An antibody Fv against a DUF3298 domain-containing protein

The surface this antibody covers runs from beta strands across a loop to a helical stretch, and mixes nonpolar side chains with charged, mostly acidic ones. It belongs to a DUF3298 domain-containing protein from Bacteroidales. Every structure and binding outcome here comes from computation, and none from measurement.

Target sequence: MNVPEQVKNEARPLIEQYGDSFDYLGNREGQEAYLFRFPDDATVGFPFLYLFKDGEAMEVTGPGVFDFIDLYTPGIEDADEVGVE

Starting Fv: VH: QVQLQESGPGLVKPSETLSLTCTVSGGSISSGLWSWIRQPPGKGLEWIGYILGRFLDVYNPSLKSRVTISVDTAKNQFSLNLNSVTAADTAVYYCARDGYYDASGDYEWLVGDVWGQGTPVTVSS VL: DIVMTQSPLSLPVTPGEPASMSCRSSQSLLGRLDISKLDWYLQKPGQSPQLLIYLASNRASGVSDRFSGSGSGTNFTLKISRVEAEDVGVYYCMQSRQFPYTFGPGTKVDIK

In silico complex, binder last:
Amino acid sequence: MNVPEQVKNEARPLIEQYGDSFDYLGNREGQEAYLFRFPDDATVGFPFLYLFKDGEAMEVTGPGVFDFIDLYTPGIEDADEVGVE
Amino acid sequence: QVQLQESGPGLVKPSETLSLTCTVSGGSISSGLWSWIRQPPGKGLEWIGYILGRFLDVYNPSLKSRVTISVDTAKNQFSLNLNSVTAADTAVYYCARDGYYDASGDYEWLVGDVWGQGTPVTVSS
Amino acid sequence: DIVMTQSPLSLPVTPGEPASMSCRSSQSLLGRLDISKLDWYLQKPGQSPQLLIYLASNRASGVSDRFSGSGSGTNFTLKISRVEAEDVGVYYCMQSRQFPYTFGPGTKVDIK
């Protein structure tokens, strides 16, 4: 999967600790969403969502993140996994 | 402390475009979720849509074909454009904050925790 | 769309006494965290709405502890332990479980 470099830059601390594994959630009106995939043995809190549009990225996490994850309809058949909670 | 102020014309002719602006002070527009809500005379509240910074915009399906919300980061403002208005679009229009990011990037969910004063808009020939 | 209903639509109150009002939704408001996505707002006469209670039971900053929210899923209650004259206005519930966010019709609270 080709994750935009801007998303990787925003996720750098997680990538350095856990690796650079992401789930693609789809494209919504020109905005792509990527969900960071933690290793199965990691203890994690809320999901880490990365929005990407026009060469810029934004990290979204915390309890409200699920509302944004839920906005993405399946644009890719396997992009339906959400965070560990 | 974040404060919101609506501005725009109070009278719009049918079939034209209603354009409103909300000025955000005391916080960055890039770090919040910003919404428009309206209230027709003597009636309840209707959520029009929201925008997350300059990224994700979501609209009420009943208005989606006619509405756009946009952000001007340089002016710290977000705007509402509603095309092809009719008398049914007569209402007080509110801007509001529906959430924000703290310094850690955590999203704080507080829907409508700050509201503008509201601006009345009449659609009349 | 999730339909929100409120009862009573009109609630005359006596200062110093308790008051209670209810809100119901056409579908469950439980989110992924088992937190009900239900908020309460007060619109005082001539003013913008203001947030009172978020996520069913949490008081917003600066809101008097006379206000409390309870309930889960589809049935919610707002209580005022001792009504004051400043509590007059229309109380709206609103769901944020799914977009579009929808408001109830309001409970208008007036002094008898």
């Amino acid at each position: 999967m080709n994750v935009p470099e801007q998303v990787k830059n925003e996720a750098r601390p997680l990538i350095e600790q856990y690796g650079d594994s992401f789930d693609y959630l789809g494209n919504r009106e020109g905005q792509e969403a990527y969900l960071f995939r933690f290793p199965d043995d990691a203890t994690v809190g809320f999901p880490f969502l990365y929005l990407f549009k026009d060469g810029e990225a934004m990290e979204v996490t915390g309890p409200g993140v699920f509302d944004f994850i839920d906005l993405y309809t399946p644009g890719i058949e396997d992009a339906d996994e959400v965070g560990v909670e | 402390q974040v404060q919101l102020q609506e501005s725009g014309p109070g009278l719009v002719k049918p079939s034209e475009t209603l354009s409103l602006t909300c000025t955000v002070s005391g916080g960055s527009i890039s770090s919040g979720l910003w919404s428009w809500i309206r209230q027709p005379p003597g009636k309840g509240l209707e959520w029009i849509g929201y925008i997350l910074g300059r990224f994700l915009d979501v609209y009420n399906p009943s208005l989606k074909s006619r509405v756009t919300i946009s952000v001007d980061t340089a002016k710290n403002q977000f705007s509402l454009n509603l095309n092809s208005v009719t008398a049914a679009d007569t209402a007080v229009y509110y801007c509001a904050r529906d959430g924000y990011y703290d310094a850690s990037g955590d999203y704080e969910w507080l829907v409508g925790d700050v509201w503008g004063q509201g601006t009345p808009v009449t659609v009349s020939s | 769309d999730i339909v929100m209903t409120q009862s009573p639509l009109s609630l005359p109150v006596t200062p110093g006494e308790p008051a209670s009002m209810s809100c119901r939704s056409s579908q469950s408001l439980l989110g992924r965290l088992d937190i009900s996505k239900l908020d309460w707002y007060l619109q005082k006469p001539g003013q913008s709405p203001q947030l009172l209670i978020y996520l069913a039971s949490n008081r917003a900053s600066g809101v008097s502890d006379r206000f409390s929210g309870s309930g889960s899923g589809t049935n919610f209650t707002l209580k005022i332990s001792r009504v004051e004259a400043e509590d007059v206005g229309v109380y709206y519930c609103m769901q944020s479980r799914q977009f579009p966010y929808t408001f109830g019709p309001g409970t208008k609270v007036d002094i008898k």

Heavy-chain residues carry the prefix H:, light-chain residues L:, and target residues none; numbering is sequential along each chain. At the start, CDR-H2 lies against the strands around Met58 and reaches Phe68 and Leu71 on the helix, while CDR-L1 offers positive charges to Asp67 and Asp70. Each mutant is made from, and compared with, the best design so far, called the reference.

The predicted verdict on H:Tyr101His is unchanged binding. This CDR-H3 tyrosine rests against Met58, and histidine does too, suggesting that a smaller ring can serve. Neighbouring H:Asp106 and H:Tyr107 pick up Gly62 and Val60 without evident benefit, and the starting design remains the reference.

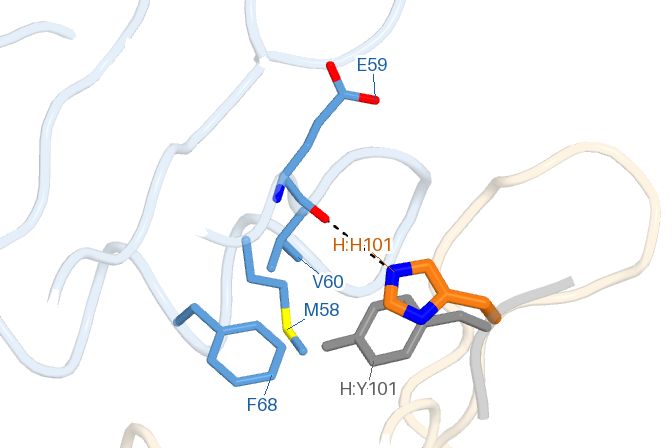
H:Tyr101His near Met58, Glu59, Val60 and Phe68, with the old side chain gray, the new one orange and target residues blue. Each close-up shows one of several predicted models, with close polar atoms joined by dashes; only those that persist from model to model count as bonds in the text.

For H:Ser30Thr, computed binding moves neither up nor down. Serine and threonine both only graze Met58 from CDR-H1, so the added methyl group probably has little to cover. The serine stays.

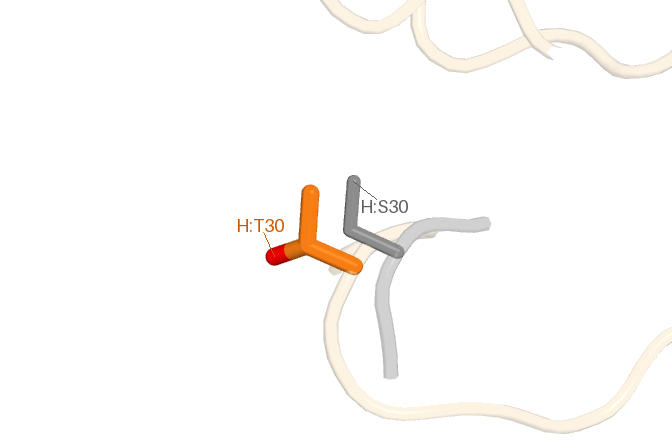
H:Ser30Thr, with no target residue close enough to be drawn.

H:Leu52Val/H:Leu56Tyr lowers predicted affinity. In the reference, these CDR-H2 leucines share Phe68, with H:Leu52 also touching Met58 and H:Leu56 touching Arg28 and Leu71. Shortening one and enlarging the other may spoil a close nonpolar fit, but the mutant cannot be placed reliably on the target, so its contacts offer no explanation. Both leucines are kept.

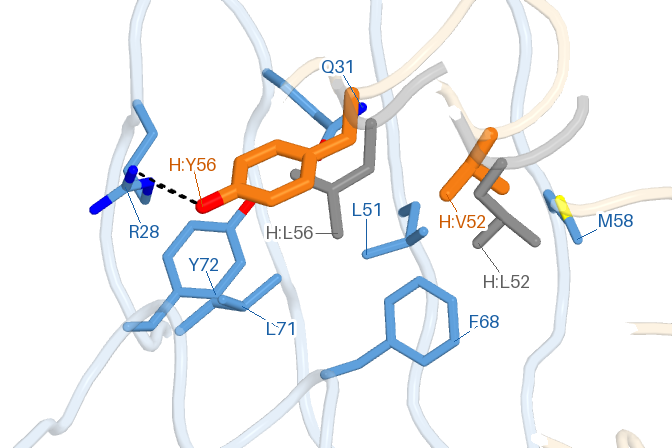
H:Leu52Val/H:Leu56Tyr with Arg28, Met58, Phe68 and Leu71 among the target residues shown.

The H:Arg54Leu/H:Gly105Leu mutant is expected to bind less tightly than the reference. H:Arg54 in CDR-H2 forms a salt bridge with Glu56, and leucine replaces it with no lasting contact. Position 105 in CDR-H3 stays clear of the target either way. The lost charge pair is a plausible cause, although replacing a flexible glycine could also matter. Neither substitution is retained.

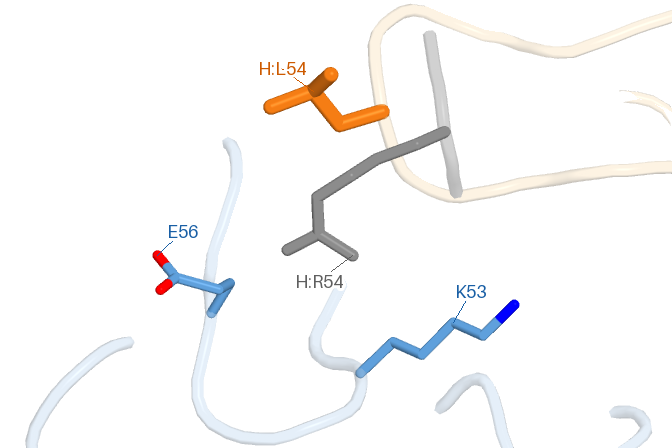
H:Arg54Leu beside Lys53 and Glu56.

With H:Phe55Ile, modelled recognition of the target is better. The CDR-H2 phenylalanine lies across Leu51, Lys53, Glu56, Ala57 and Met58 and meets Gln31, including through a backbone hydrogen bond. Isoleucine gives up Gln31, keeps the rest and adds Phe52. A compact, branched side chain may sit against these strands more comfortably than a broad ring. This mutant becomes the reference.

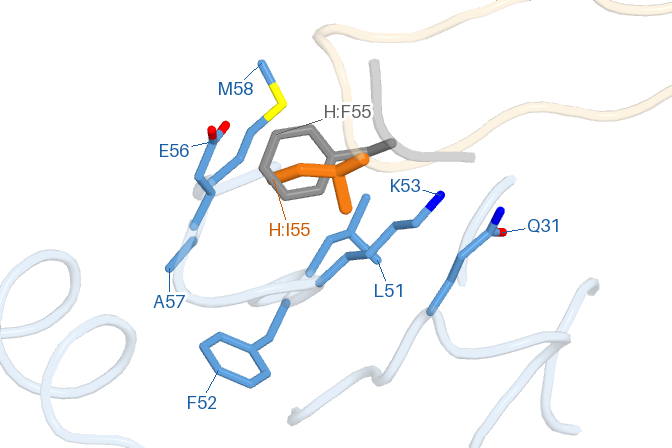
H:Phe55Ile among Gln31 and the strand residues Leu51, Phe52, Lys53, Glu56, Ala57 and Met58.

The computed verdict on H:Ile55Phe/H:Tyr101Asp is reduced binding. Phenylalanine regains the Gln31 hydrogen bond but lacks isoleucine's contacts with Phe52 and Lys53. In this reference H:Tyr101 touches Met58 and hydrogen-bonds to the Glu59 backbone, whereas aspartate scarcely reaches Met58 and brings negative charge to an acidic surface. Undoing the previous gain could explain the result by itself, so the cost of aspartate is uncertain. The reference stands.

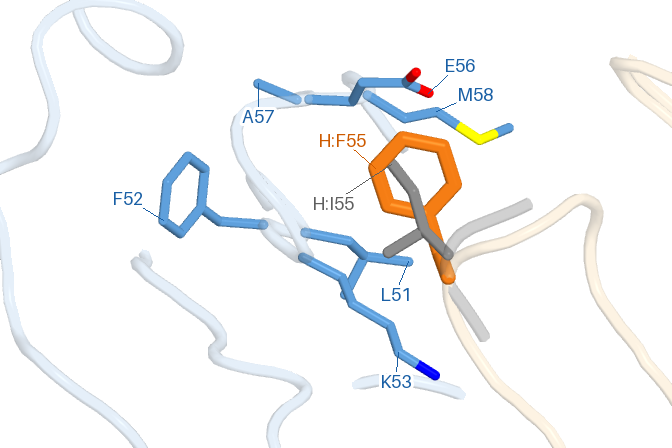
H:Ile55Phe against Leu51, Phe52, Lys53, Glu56, Ala57 and Met58.

Predicted binding holds level with H:Asp57Thr/H:Gly105Ala. Threonine reproduces the CDR-H2 aspartate's backbone hydrogen bond to Arg28 and its hydrogen bond to Gln31, so the negative charge appears dispensable. Alanine at 105, like glycine, makes no persistent contact. Neither is carried forward.

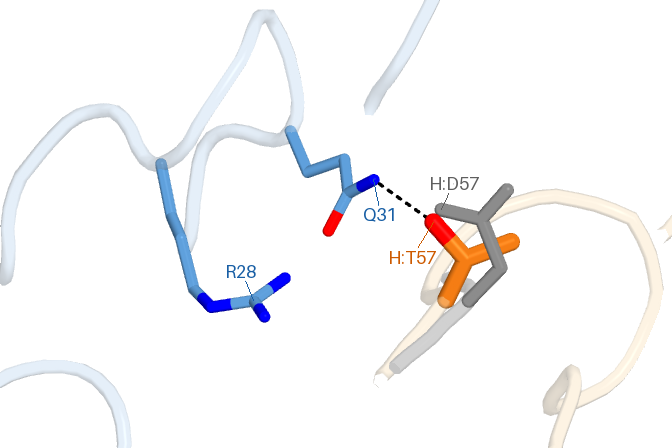
H:Asp57Thr next to Arg28 and Gln31.

H:Ser31Arg/H:Gly112Ile raises predicted affinity. Neither position, in CDR-H1 and CDR-H3 respectively, holds a steady contact before or after, so direct interactions do not explain the gain. Elsewhere in CDR-H3, H:Glu108 gains a backbone-to-backbone hydrogen bond with Gly64, and H:Leu110 settles against the same residue. The loop may be better positioned, or the added positive charge may suit this acidic target. The two substitutions enter the reference together, their contributions unresolved.

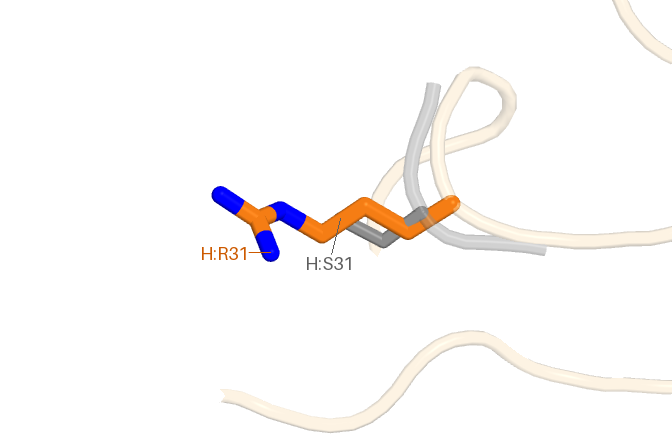
H:Ser31Arg, with no target residue near enough to appear.

The H:Tyr100Pro/L:Gly31Arg mutant may well bind less tightly, by prediction, than the reference. Where the CDR-L1 glycine had no stable contact, arginine lies along Phe66 and Asp67 and forms salt bridges with Asp67, Asp70 and Glu77, though L:Arg32 loses its own bridge to Asp70. Position 100 engages the target in neither form, but proline restricts the backbone and could distort CDR-H3; H:Asp106 does lose Gly62. The pair is dropped.

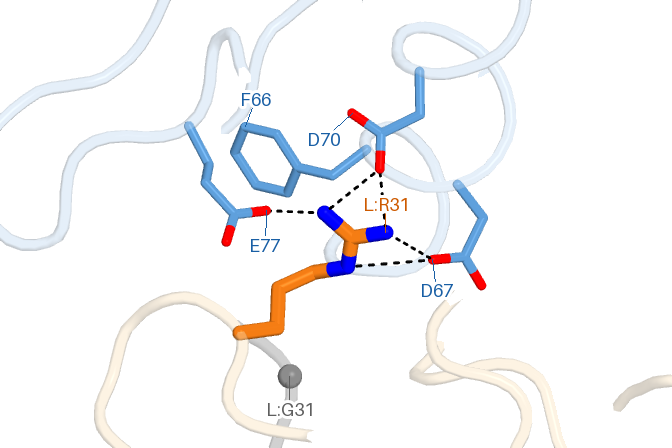
L:Gly31Arg with Phe66, Asp67, Asp70 and Glu77.

In L:Gly31Arg/L:Phe99Pro, modelled recognition is about as good as in the reference. The arginine again touches Phe66 and pairs with Asp67 and Asp70, while proline in CDR-L3 preserves phenylalanine's contact with Leu71. This casts suspicion on H:Tyr100Pro in the previous mutant. Here the new salt bridges may add little, or losing the aromatic ring may cancel their benefit. The reference is unchanged.

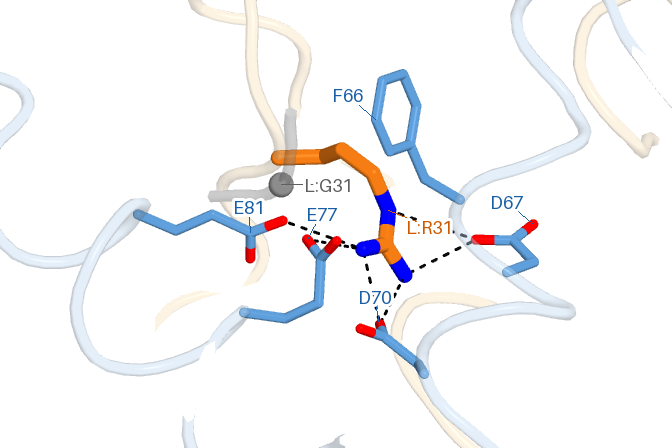
L:Gly31Arg near Phe66, Asp67, Asp70, Glu77 and Glu81, with the old binder laid onto the new pose.

The predicted verdict on H:Ile55Met/H:Val58Trp is weaker binding. Methionine keeps isoleucine's strand contacts and adds Phe52 and Lys53, and tryptophan extends the CDR-H2 valine's contact with Leu71 to Arg28. Meanwhile H:Leu56 leaves Gln31 and Phe68 for Leu51. The larger side chains may displace this leucine from the helix, a reminder that touching more residues need not mean a better fit. Isoleucine and valine stay.

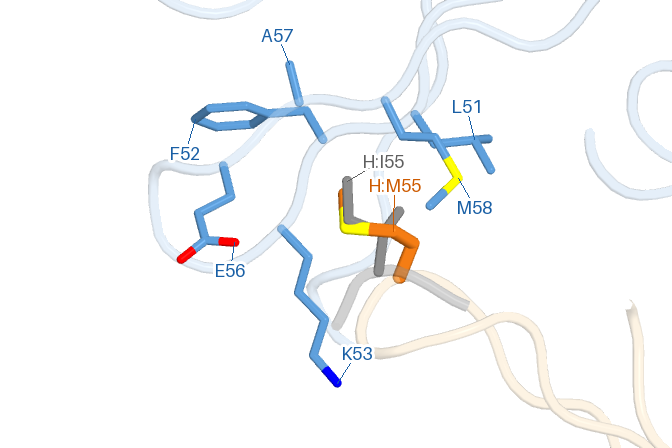
H:Ile55Met over Leu51, Phe52, Lys53, Glu56, Ala57 and Met58.

For H:Leu33Tyr/H:Arg54Tyr, computed binding falls sharply. Tyrosine at 33 in CDR-H1 still meets Phe68, as leucine did, and position 54 only brushes Lys53 and Glu56 both in this reference and in the mutant. Yet the Fv shifts on the target: H:Leu56 loses Leu71, H:Asp106 loses Gly62 and H:Tyr107 loses Val60. Crowding beside Phe68 is a reasonable guess, though the loss of arginine's charge may contribute. Both substitutions are discarded.

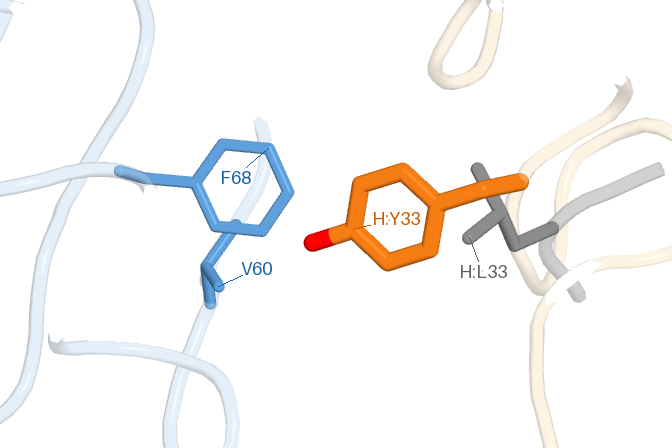
H:Leu33Tyr beside Val60 and Phe68.

H:Leu52His/L:Lys37Tyr greatly lowers predicted affinity. Histidine keeps leucine's neighbours, Met58 and Phe68, but puts a polar ring between nonpolar side chains. In CDR-L1, tyrosine trades the lysine's salt bridge with Asp67 for hydrogen bonds and close contact with Asp67 and Asp70. The binder again moves, and H:Ile55 comes away from Leu51, Ala57 and Met58. Either substitution could be responsible, and neither is kept.

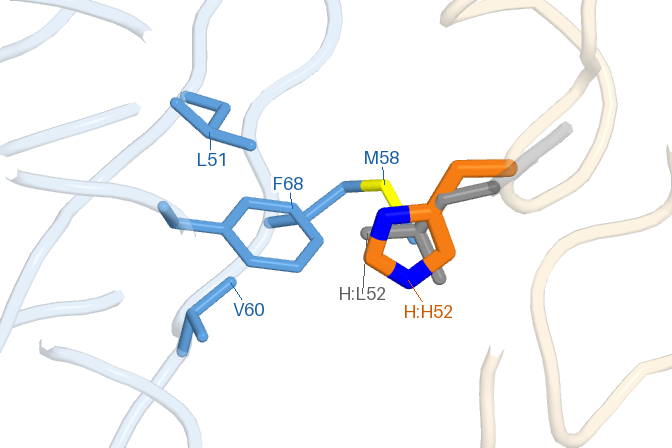
H:Leu52His among Leu51, Met58, Val60 and Phe68.

The H:Tyr107Phe/L:Gly31Arg mutant is expected to bind more tightly than the reference. The CDR-H3 tyrosine touches Val60 and Gly64; phenylalanine touches Val60 and Phe68 and keeps the backbone-to-backbone hydrogen bonds with Thr61 and Gly64. Without its hydroxyl, the ring may suit this nonpolar site better. L:Arg31 pairs with Asp67 and Asp70, L:Arg32 switches from Asp70 to Asp78, and H:Tyr101 regains Met58 and the Glu59 backbone. Neither substitution is tested alone, so the gain belongs to the pair, which becomes the reference.

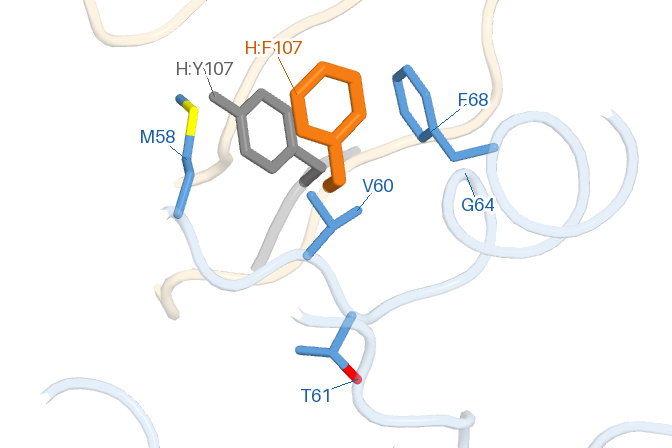
H:Tyr107Phe with Met58, Val60, Thr61, Gly64 and Phe68.

With H:Tyr50Trp/L:Arg32Tyr, predicted recognition is essentially intact. The CDR-H2 tyrosine only skims Phe68 and Leu71, whereas tryptophan makes fuller contact with Phe68. In CDR-L1, tyrosine keeps the arginine's contact with Phe66 but exchanges the Asp78 salt bridge for a hydrogen bond to Asp70. Gains and losses may balance, and the reference is retained.

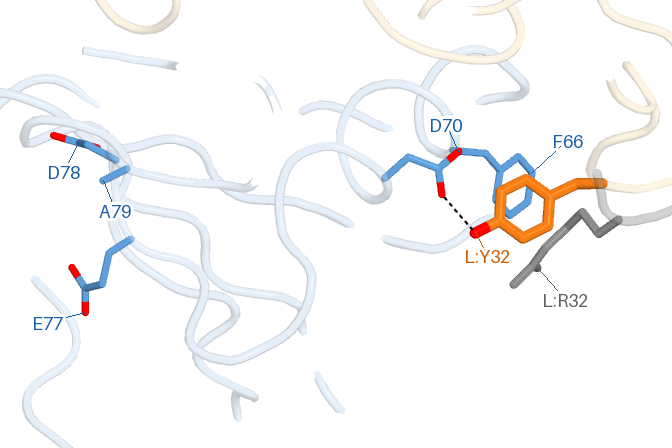
L:Arg32Tyr near Phe66, Asp70, Glu77, Asp78 and Ala79.

The best design overall therefore carries H:Ser31Arg/H:Phe55Ile/H:Tyr107Phe/H:Gly112Ile/L:Gly31Arg. It is predicted to bind far better than the starting Fv, with a confidently modelled interface.

Final Fv: VH: QVQLQESGPGLVKPSETLSLTCTVSGGSISRGLWSWIRQPPGKGLEWIGYILGRILDVYNPSLKSRVTISVDTAKNQFSLNLNSVTAADTAVYYCARDGYYDASGDFEWLVIDVWGQGTPVTVSS VL: DIVMTQSPLSLPVTPGEPASMSCRSSQSLLRRLDISKLDWYLQKPGQSPQLLIYLASNRASGVSDRFSGSGSGTNFTLKISRVEAEDVGVYYCMQSRQFPYTFGPGTKVDIK

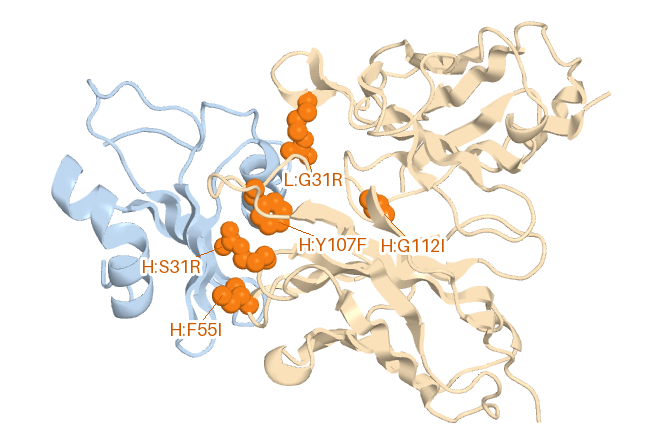
The final complex, with the target pale blue, the binder pale orange and side chains that differ from the start as orange spheres.

The predictions favor a binder that covers Met58, Val60, Phe68 and Leu71 with modestly sized nonpolar side chains: leucines at H:33, H:52 and H:56, valine at H:58, and isoleucine at H:55 against the strands, the only gain traced to a single substitution. In CDR-H3 they favor phenylalanine at H:107, with its backbone bonded to Thr61 and Gly64, and a ring at H:101 beside Met58. H:Arg31 and H:Ile112 help as a pair, apparently indirectly.

Around this core, the favored design meets acidic residues with positive charge: L:Arg31 and L:Lys37 at Asp67, L:Arg31 also at Asp70, H:Arg54 at Glu56 and H:Lys64 at Glu29. Positions H:30, H:50, H:57, L:32 and L:99 appear more forgiving. Although the evidence comes from paired substitutions, the predictions argue against bulkier or more polar replacements in the nonpolar core, proline at H:100, and giving up the charges at H:54 and L:37.